Substitutions in an antibody Fv modelled against a B5 domain-containing protein

An arginine on a strand of the target, a B5 domain-containing protein, lay where loops from both antibody chains met. Around it were other basic residues, a tyrosine and several aliphatic side chains. All structures described here were computed, and each statement about binding reflects an assessment of those models rather than a measurement.

Target sequence: MHKLPSITPQKVIRILERKGFVVDRAKGSHRIYYHSKGGRRVVIPYHRKDLPKGTLMEILKQASIDKEELVKLL

Starting Fv: VH: QVQLVQSGAEVKKPGASVKVSCKASGYDFTKLIIHWVRQAPGQGLEWMGYIFAINGYASYHQNFKDRVTMTRDTSISTAYMELSRLRSDDTAVYYCARIYYNYEKDELSVIWGQGTTVTVSS VL: DIVMSQSPSSLSASVGDRVTITCKSSQSLYEPPVDFDFLAWYQQKPGKSPKLLIYWADDRASGVPDRFSGSGSGTDFTLTISSLQPEDFATYYCQQRDLKWTFGQGTKLEIK

Folding the sequences together gives this model.
């Protein structure tokens, strides 16, 4: 409802995979996912720390996942 | 080893259809995005489309949209490309391909099938 | 759709020469979130599948000799072979590598 959770890239990746995203390639700390229907692209930094909130918001926007849906998929 | 092995050469008449197979090994097939690319004799590479192995969703280049169908059978780790209403200018080598990323080495490669020659002649 | 244009279409050169091949795309291939260009280069010899040389515009694929280099960004890209070897006579393709692929028309490099 009000705030984004603190969440690692690994947990976001699991959510992306459940939503039908498939990794296509990577470069350094970034992985590039495409949705298996329509090819919507999501770029996610891969590291062990929680994502900055601004970065998480951008990932969710790219993935077309709202905050409520994110929380339910955790 | 990760590899893509395609079906053998085909000779077809105009108006027929051809279905080329591409068997993947050495990796989880359901995680693959398989691309199809053809090359007419003496010509360049022409991208035809892709298929997501996980759900069978395919997207085709505009030039092939009305004549191509891409499918897969996950039980045998095989993708298919079928081209209908063949013309003589469909004579080409047909390739399947996929991107392969090695996370340990941070290296990208592209795995190509060996190619399938399709000859369309009367 | 993105159009990829290569120049020249063919060229003749001698062993030891420095060669450049250019590729222009109709749209920028630069992707700001990753700070890379979605551009690759391939080598193809007759009867063989294409071989990846360069990806992300300037990264050499595994096993590709140092004499091959890529440069450029946005819409203009260059493949350079700094000192041609006998095995380098082949056809070269640029490719944009978003989920939908587009190849340049190719550049045939022949021995003089």
């Amino acid at each position: 409802m009000h705030k984004l959770p603190s969440i690692t890239p690994q947990k976001v990746i699991r959510i992306l995979e459940r939503k039908g995203f498939v990794v296509d390639r990577a470069k350094g700390s970034h992985r590039i996912y495409y949705h298996s229907k329509g090819g919507r692209r999501v770029v996610i930094p891969y590291h062990r720390k929680d994502l900055p909130k601004g970065t998480l918001m951008e990932i969710l926007k790219q993935a077309s996942i709202d905050k409520e849906e994110l929380v339910k998929l955790l | 080893q990760v590899q893509l092995v395609q079906s053998g050469a085909e000779v077809k008449k105009p108006g027929a259809s051809v279905k080329v197979s591409c068997k993947a090994s050495g990796y989880d097939f359901t995680k693959l995005i398989i691309h199809w690319v053809r090359q007419a004799p003496g010509q360049g590479l022409e991208w035809m489309g892709y298929i997501f192995a996980i759900n069978g969703y395919a997207s085709y280049h505009q030039n092939f949209k009305d004549r191509v169908t891409m499918t897969r059978d996950t039980s045998i780790s095989t993708a298919y490309m079928e081209l209908s209403r063949l013309r003589s200018d469909d004579t080409a080598v047909y390739y399947c391909a996929r991107i392969y990323y090695n996370y340990e080495k941070d290296e990208l490669s592209v795995i190509w099938g060996q190619g399938t020659t399709v000859t369309v002649s009367s | 759709d993105i159009v990829m244009s290569q120049s020249p279409s063919s060229l003749s050169a001698s062993v030891g020469d420095r060669v450049t091949i250019t590729c222009k795309s109709s749209q920028s291939l630069y992707e700001p979130p990753v700070d890379f260009d979605f551009l690759a280069w391939y080598q193809q010899k007759p009867g063989k599948s294409p071989k990846l040389l360069i990806y992300w515009a300037d990264d050499r694929a595994s096993g590709v000799p140092d004499r091959f280099s890529g440069s450029g960004s946005g819409t203009d890209f260059t493949l350079t072979i700094s000192s041609l070897q006998p095995e380098d006579f082949a056809t070269y393709y640029c490719q944009q590598r978003d989920l939908k692929w587009t190849f340049g028309q190719g550049t045939k490099l022949e021995i003089k």

Residues were numbered sequentially along each chain. Each mutant was made from and compared with the baseline, the best design up to that point, beginning with the starting Fv.

Light-chain V34W with light-chain L99Y was predicted to bind far more weakly. V34 had rested against target H30, I32 and V43, and L99 against target Y34 and G39. The larger aromatic rings may have crowded these surfaces, but the mutant could not be placed reliably on the target.

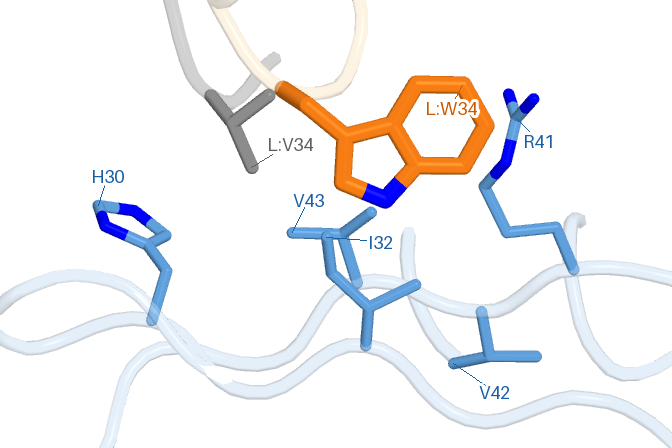
Light-chain V34W is overlaid on the baseline pose, with the old side chain in gray, the new one in orange and target H30, I32 and V43 in blue. Throughout, dashed lines are the polar contacts of just the one model drawn; the discussion ignores those that don't recur across predictions.

Pairing heavy-chain N55Q with light-chain L99V also gave much weaker predicted binding. N55 had hydrogen-bonded to target S36. No dependable pose emerged to show whether the longer amide disturbed that bond or the shorter valine fell short of target Y34.

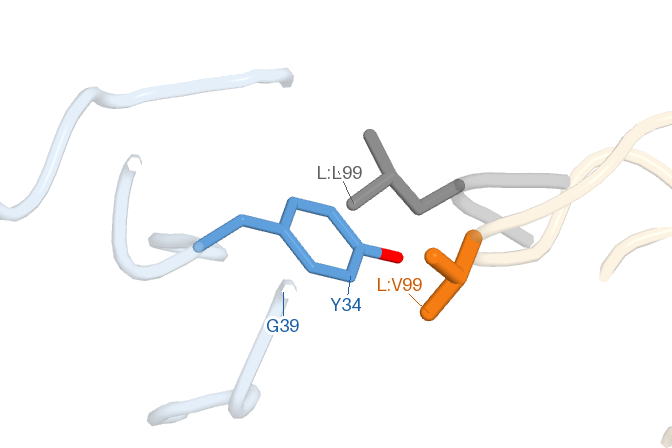
Light-chain L99V is overlaid on the baseline pose beside target Y34 and G39.

The mutant carrying light-chain D59W and D98L was predicted to bind far worse. D59 had formed a salt bridge with target K27, while D98 had paired with target R41 and hydrogen-bonded to target Y34. The new pose was uncertain, but neither hydrophobic replacement could supply the negative charge that probably suited this basic surface.

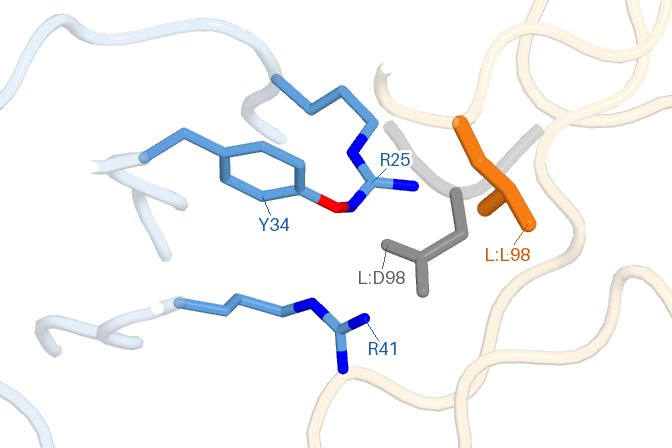
Light-chain D98L is shown with target R25, Y34 and R41.

Heavy-chain I54V with light-chain V34L left predicted binding essentially unchanged. Heavy-chain position 54 only grazed target V22 and S36 with either residue. The light-chain leucine kept contact with target I32 and V43 but not H30, and light-chain F36 gained packing against target I32. These conservative substitutions were not retained.

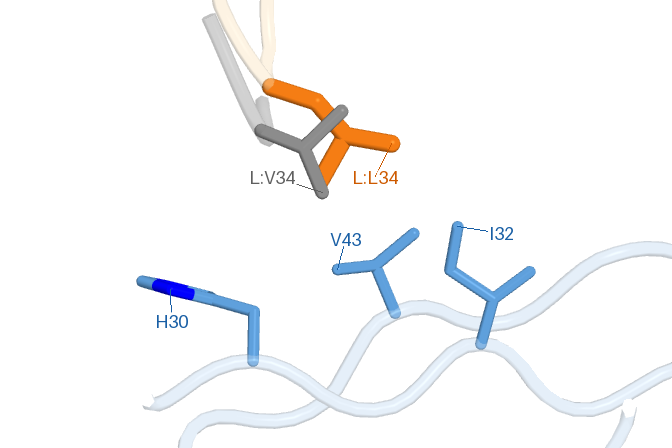
Light-chain V34L is shown with target H30, I32 and V43.

Weaker binding was predicted for heavy-chain I99N combined with light-chain D59W. The pair removed an isoleucine that had leaned on target R25 and the aspartate that had paired with target K27. Either loss could have mattered, and the modelled placement was too doubtful to interpret.

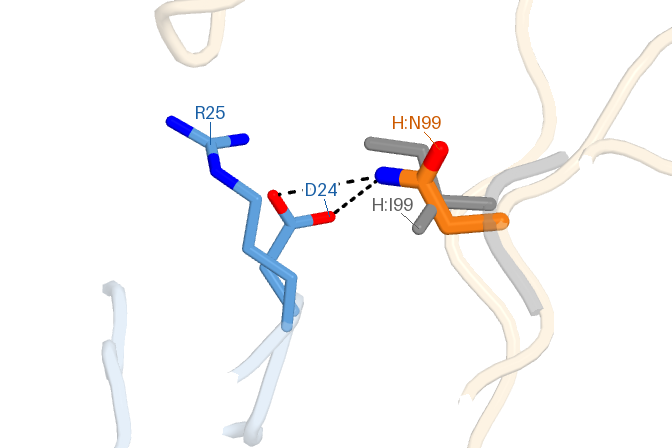
Heavy-chain I99N is shown with target D24 and R25.

Heavy-chain Y101S, in CDR-H3, was predicted to bind more tightly and became the baseline. The tyrosine had simply packed against target A26, whereas serine touched both R25 and A26 and hydrogen-bonded to the A26 backbone. Heavy-chain F52 also gained contact with target Y34. A small hydroxyl side chain probably allowed a closer approach to the target strand.

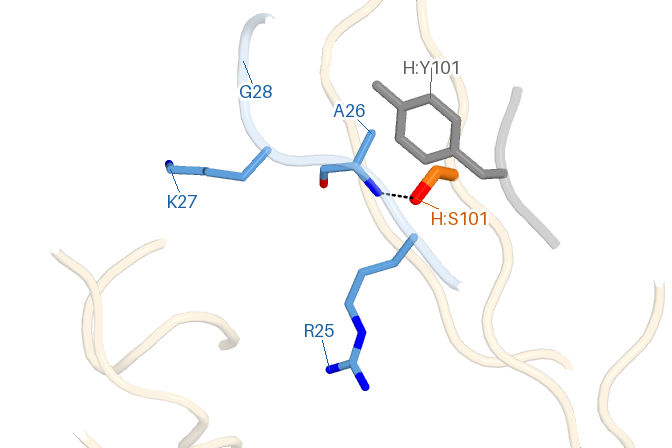
Heavy-chain Y101S is shown with target R25, A26, K27 and G28.

With heavy-chain F52H, predicted binding fell sharply. This CDR-H2 phenylalanine had covered target V22, Y34, H35 and S36. The mutant had no trustworthy pose, but as a lone substitution it suggested that a smaller, more polar ring could not serve this patch.

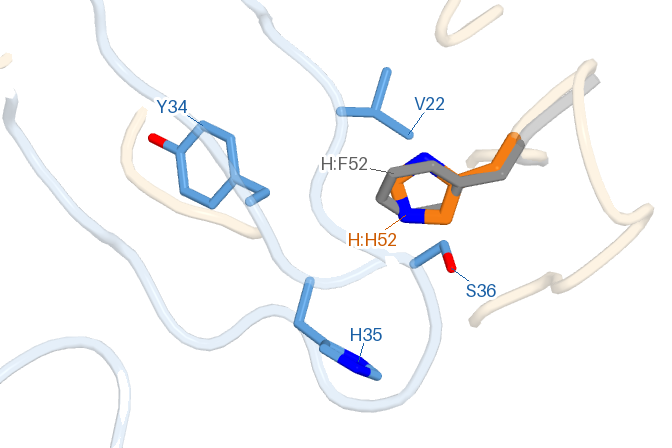
Heavy-chain F52H is overlaid on the baseline pose beside target V22, Y34, H35 and S36.

Heavy-chain S101D with light-chain D98G was predicted to bind much worse. Aspartate put a charge where serine had bonded to the target A26 backbone, and glycine removed the side chain that had engaged target Y34 and R41. The pose was unresolved, and the two effects could not be separated.

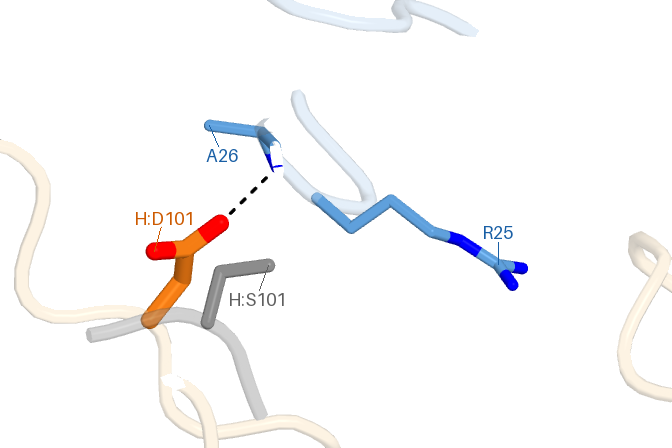
Heavy-chain S101D is shown with target R25 and A26.

Heavy-chain F52Q and I99D together were predicted to bind far more weakly. Both replaced hydrophobic packing groups with polar ones, the first near target V22 and Y34 and the second near target R25. Aspartate could in principle pair with that arginine, but no reliable pose supported this.

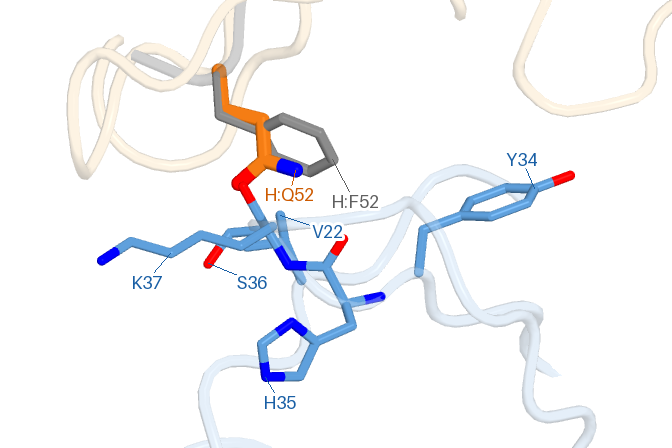
Heavy-chain F52Q is overlaid on the baseline pose beside target V22, Y34, H35 and S36.

For heavy-chain F52L alone, the prediction was again much weaker binding. Leucine still reached target V22 and S36 but lost Y34 and H35. Light-chain E31 and D98 gained some packing, while heavy-chain S101 lost contact with target R25 and light-chain L99 with target G39. Hydrophobicity alone therefore seemed insufficient, and the broad phenyl ring probably mattered too.

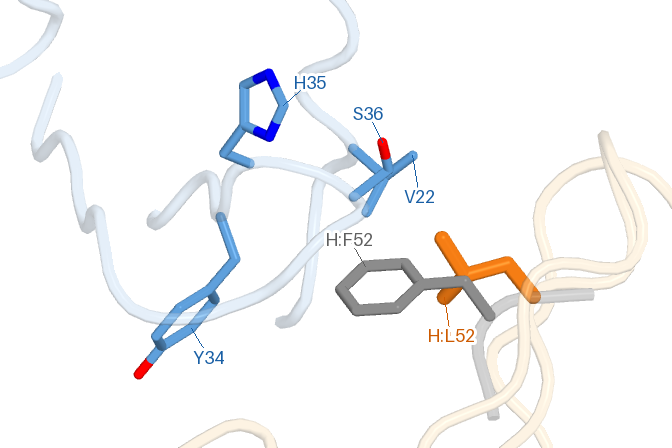
Heavy-chain F52L is shown with target V22, Y34, H35 and S36.

The mutant with heavy-chain K31R and S101F was predicted to bind far worse. K31 had only brushed target V22 and V23, while phenylalanine restored bulk at position 101 and offered no hydroxyl to the target A26 backbone. This fitted a preference for serine, although the pose was uncertain and an effect of K31R could not be excluded.

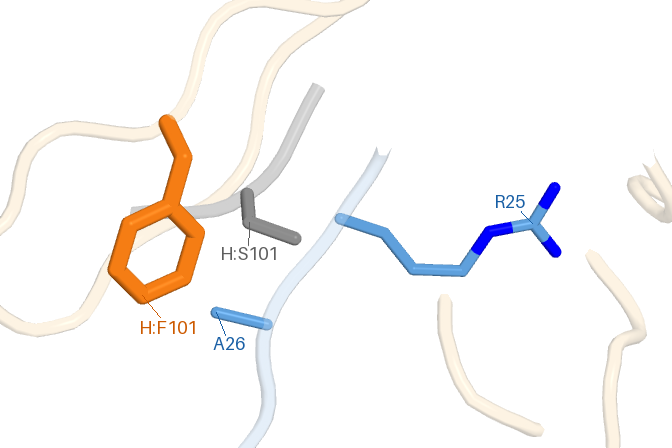
Heavy-chain S101F is shown with target R25 and A26.

Combining heavy-chain F52S and L108Y greatly weakened predicted binding. Serine removed the ring that had spanned the patch around target V22 and Y34, and tyrosine added bulk where leucine had lain against target R25. The new contacts could not be assigned with confidence.

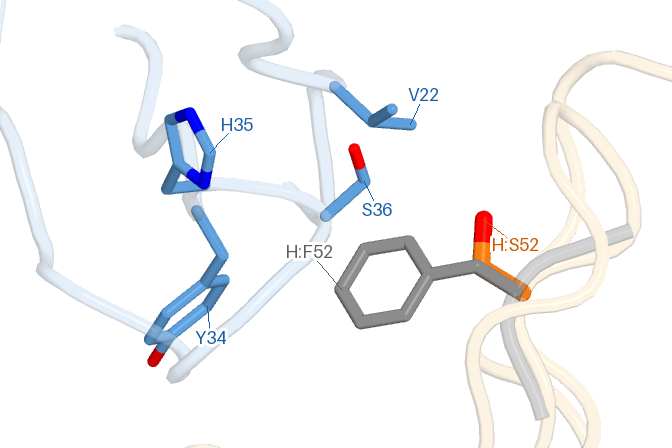
Heavy-chain F52S is overlaid on the baseline pose beside target V22, Y34, H35 and S36.

Light-chain P33Q with light-chain R97N was predicted to bind far more tightly, and both were carried forward. Glutamine kept the proline's contact with target V43 and added a hydrogen bond to Q62 on a target helix. Light-chain E31 also gained packing against target V43. In CDR-L3, R97 had made a backbone hydrogen bond to target R25 but held a like charge close to it. Asparagine preserved that bond and added a side-chain hydrogen bond to R25. Relief of repulsion was a plausible contributor, though neither substitution was tested alone.

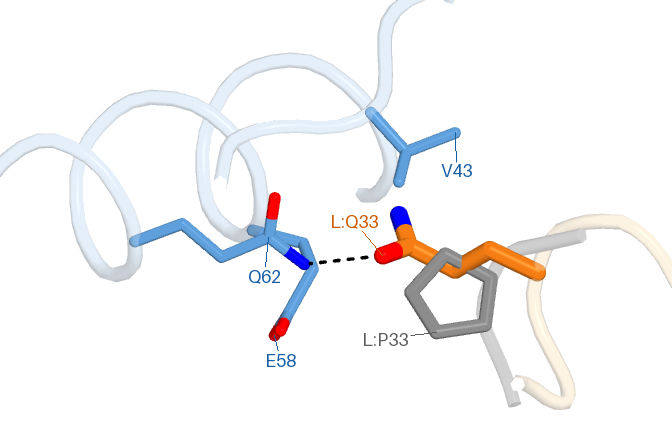
Light-chain P33Q is shown with target V43, E58 and Q62.

Heavy-chain Y50N and D106A were predicted to bind about as well as the baseline and were not kept. A marginal contact of Y50 with target G39 disappeared, as did the hydrogen bond from D106 to the target G28 backbone. These were either dispensable or offset by new packing of light-chain V34 and D98 against target K27 and Y34, respectively.

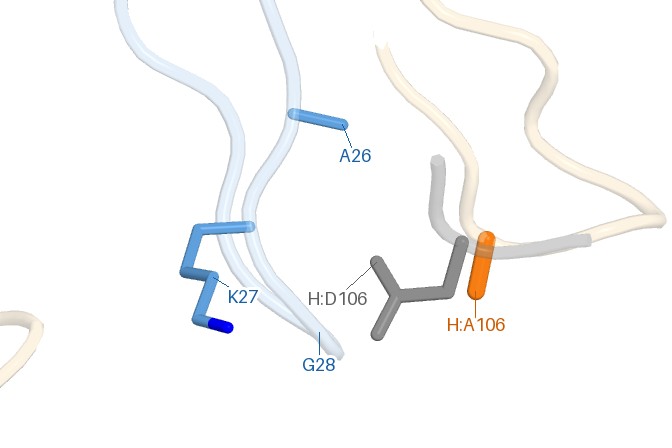
Heavy-chain D106A is shown with target A26, K27 and G28.

Light-chain F36S with light-chain N97Q was predicted to bind better and became the baseline. Serine largely gave up the phenylalanine's contact with target K27, while the longer glutamine kept the hydrogen bonding to target R25 and also packed against it. Further packing appeared between heavy-chain I99 and target D24, light-chain V34 and target K27, and light-chain D98 and target Y34. The pair may have allowed a snugger fit around the arginine.

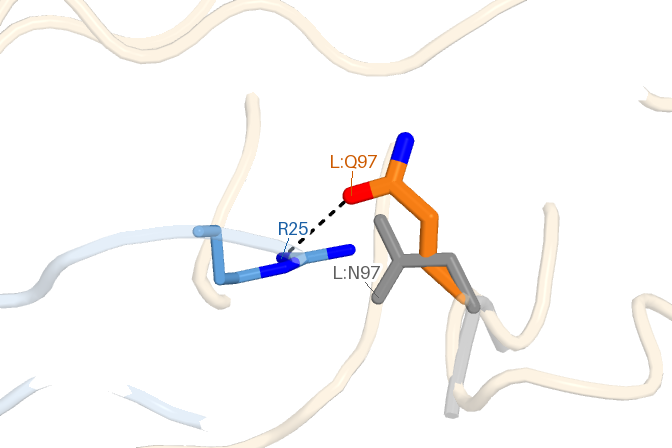
Light-chain N97Q is shown with target R25.

The light-chain V34D and W56T mutant was predicted to bind more weakly. Position 34 exchanged packing against target K27 and H30 for a salt bridge with target R41. Threonine kept the tryptophan's contact with target K27 but lost R25 and I32, and light-chain Q33 switched a hydrogen bond from target Q62 to R41. The new polar interactions apparently did not repay the lost packing.

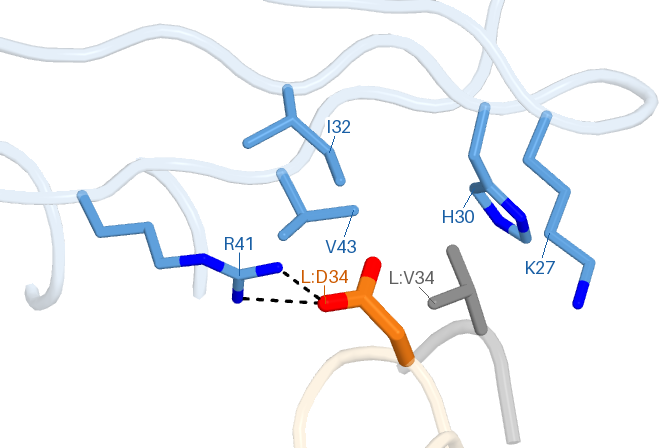
Light-chain V34D is shown with target K27, H30 and R41.

Heavy-chain Y50Q with light-chain Q33T made no appreciable difference to predicted binding, so the baseline stood. Heavy-chain position 50 lost its faint contacts, and heavy-chain I33 lost its packing against target V22. Threonine still touched target V43 but lacked the hydrogen bonds to its backbone and to target Q62, suggesting that those bonds contributed little.

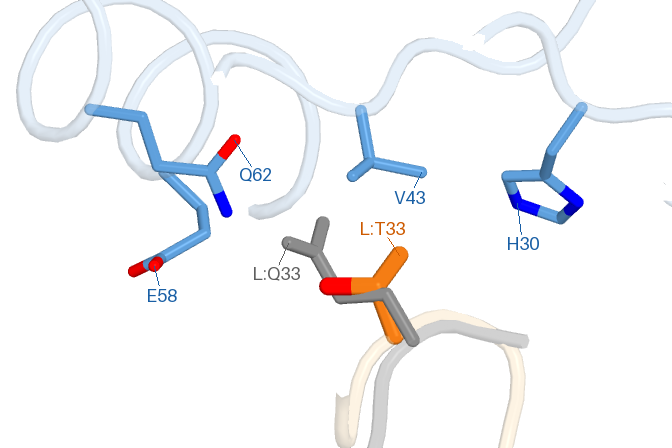
Light-chain Q33T is shown with target H30, V43, E58 and Q62.

Light-chain E31L was likewise predicted to be neutral and was not adopted. Leucine replaced the salt bridge to target R41 with packing and maintained contact with target V43. That packing may have compensated for the missing charge and for contacts lost between heavy-chain F52 and target Y34, light-chain Q33 and target Q62, and light-chain F38 and target I32.

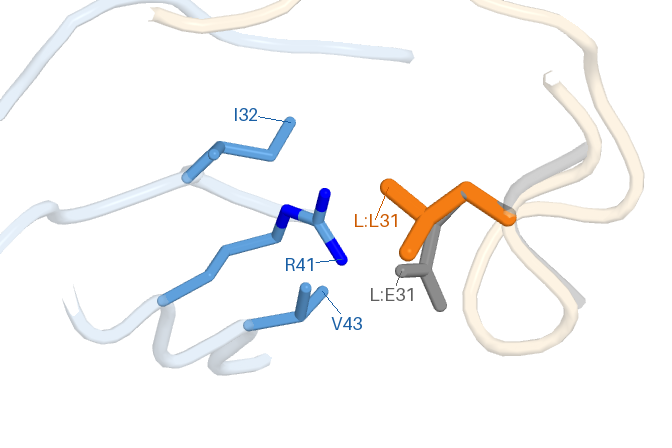
Light-chain E31L is shown with target I32, R41 and V43.

The best design of the series carried heavy-chain Y101S and light-chain P33Q, F36S and R97Q, and was predicted to bind far more tightly than the starting Fv.

Final Fv: VH: QVQLVQSGAEVKKPGASVKVSCKASGYDFTKLIIHWVRQAPGQGLEWMGYIFAINGYASYHQNFKDRVTMTRDTSISTAYMELSRLRSDDTAVYYCARIYSNYEKDELSVIWGQGTTVTVSS VL: DIVMSQSPSSLSASVGDRVTITCKSSQSLYEPQVDSDFLAWYQQKPGKSPKLLIYWADDRASGVPDRFSGSGSGTDFTLTISSLQPEDFATYYCQQQDLKWTFGQGTKLEIK

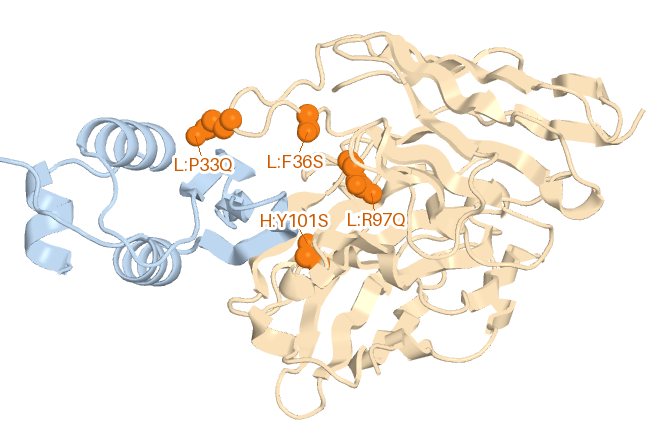
The whole final complex is shown with the target in pale blue, the binder in pale orange and side chains that differ from the start as orange spheres.

Overall, the predictions favored enclosing target R25 with uncharged residues: an amide at light-chain 97, serine at heavy-chain 101, and hydrophobic packing from heavy-chain I99 and L108 and light-chain W56. They also favored phenylalanine at heavy-chain 52, against target V22 and Y34, and aspartates at light-chain 59 and 98, facing target K27 and R41. Of these preferences, only those at heavy-chain 52 and 101 were isolated by single substitutions. Heavy-chain 50, 54 and 106 and light-chain 31 and 33 tolerated change. The models argued against a positive charge beside target R25, bulky or acidic residues at heavy-chain 101, and smaller or more polar residues at heavy-chain 52. More tentatively, they favored keeping a modest aliphatic side chain at light-chain 34 and leucine at light-chain 99.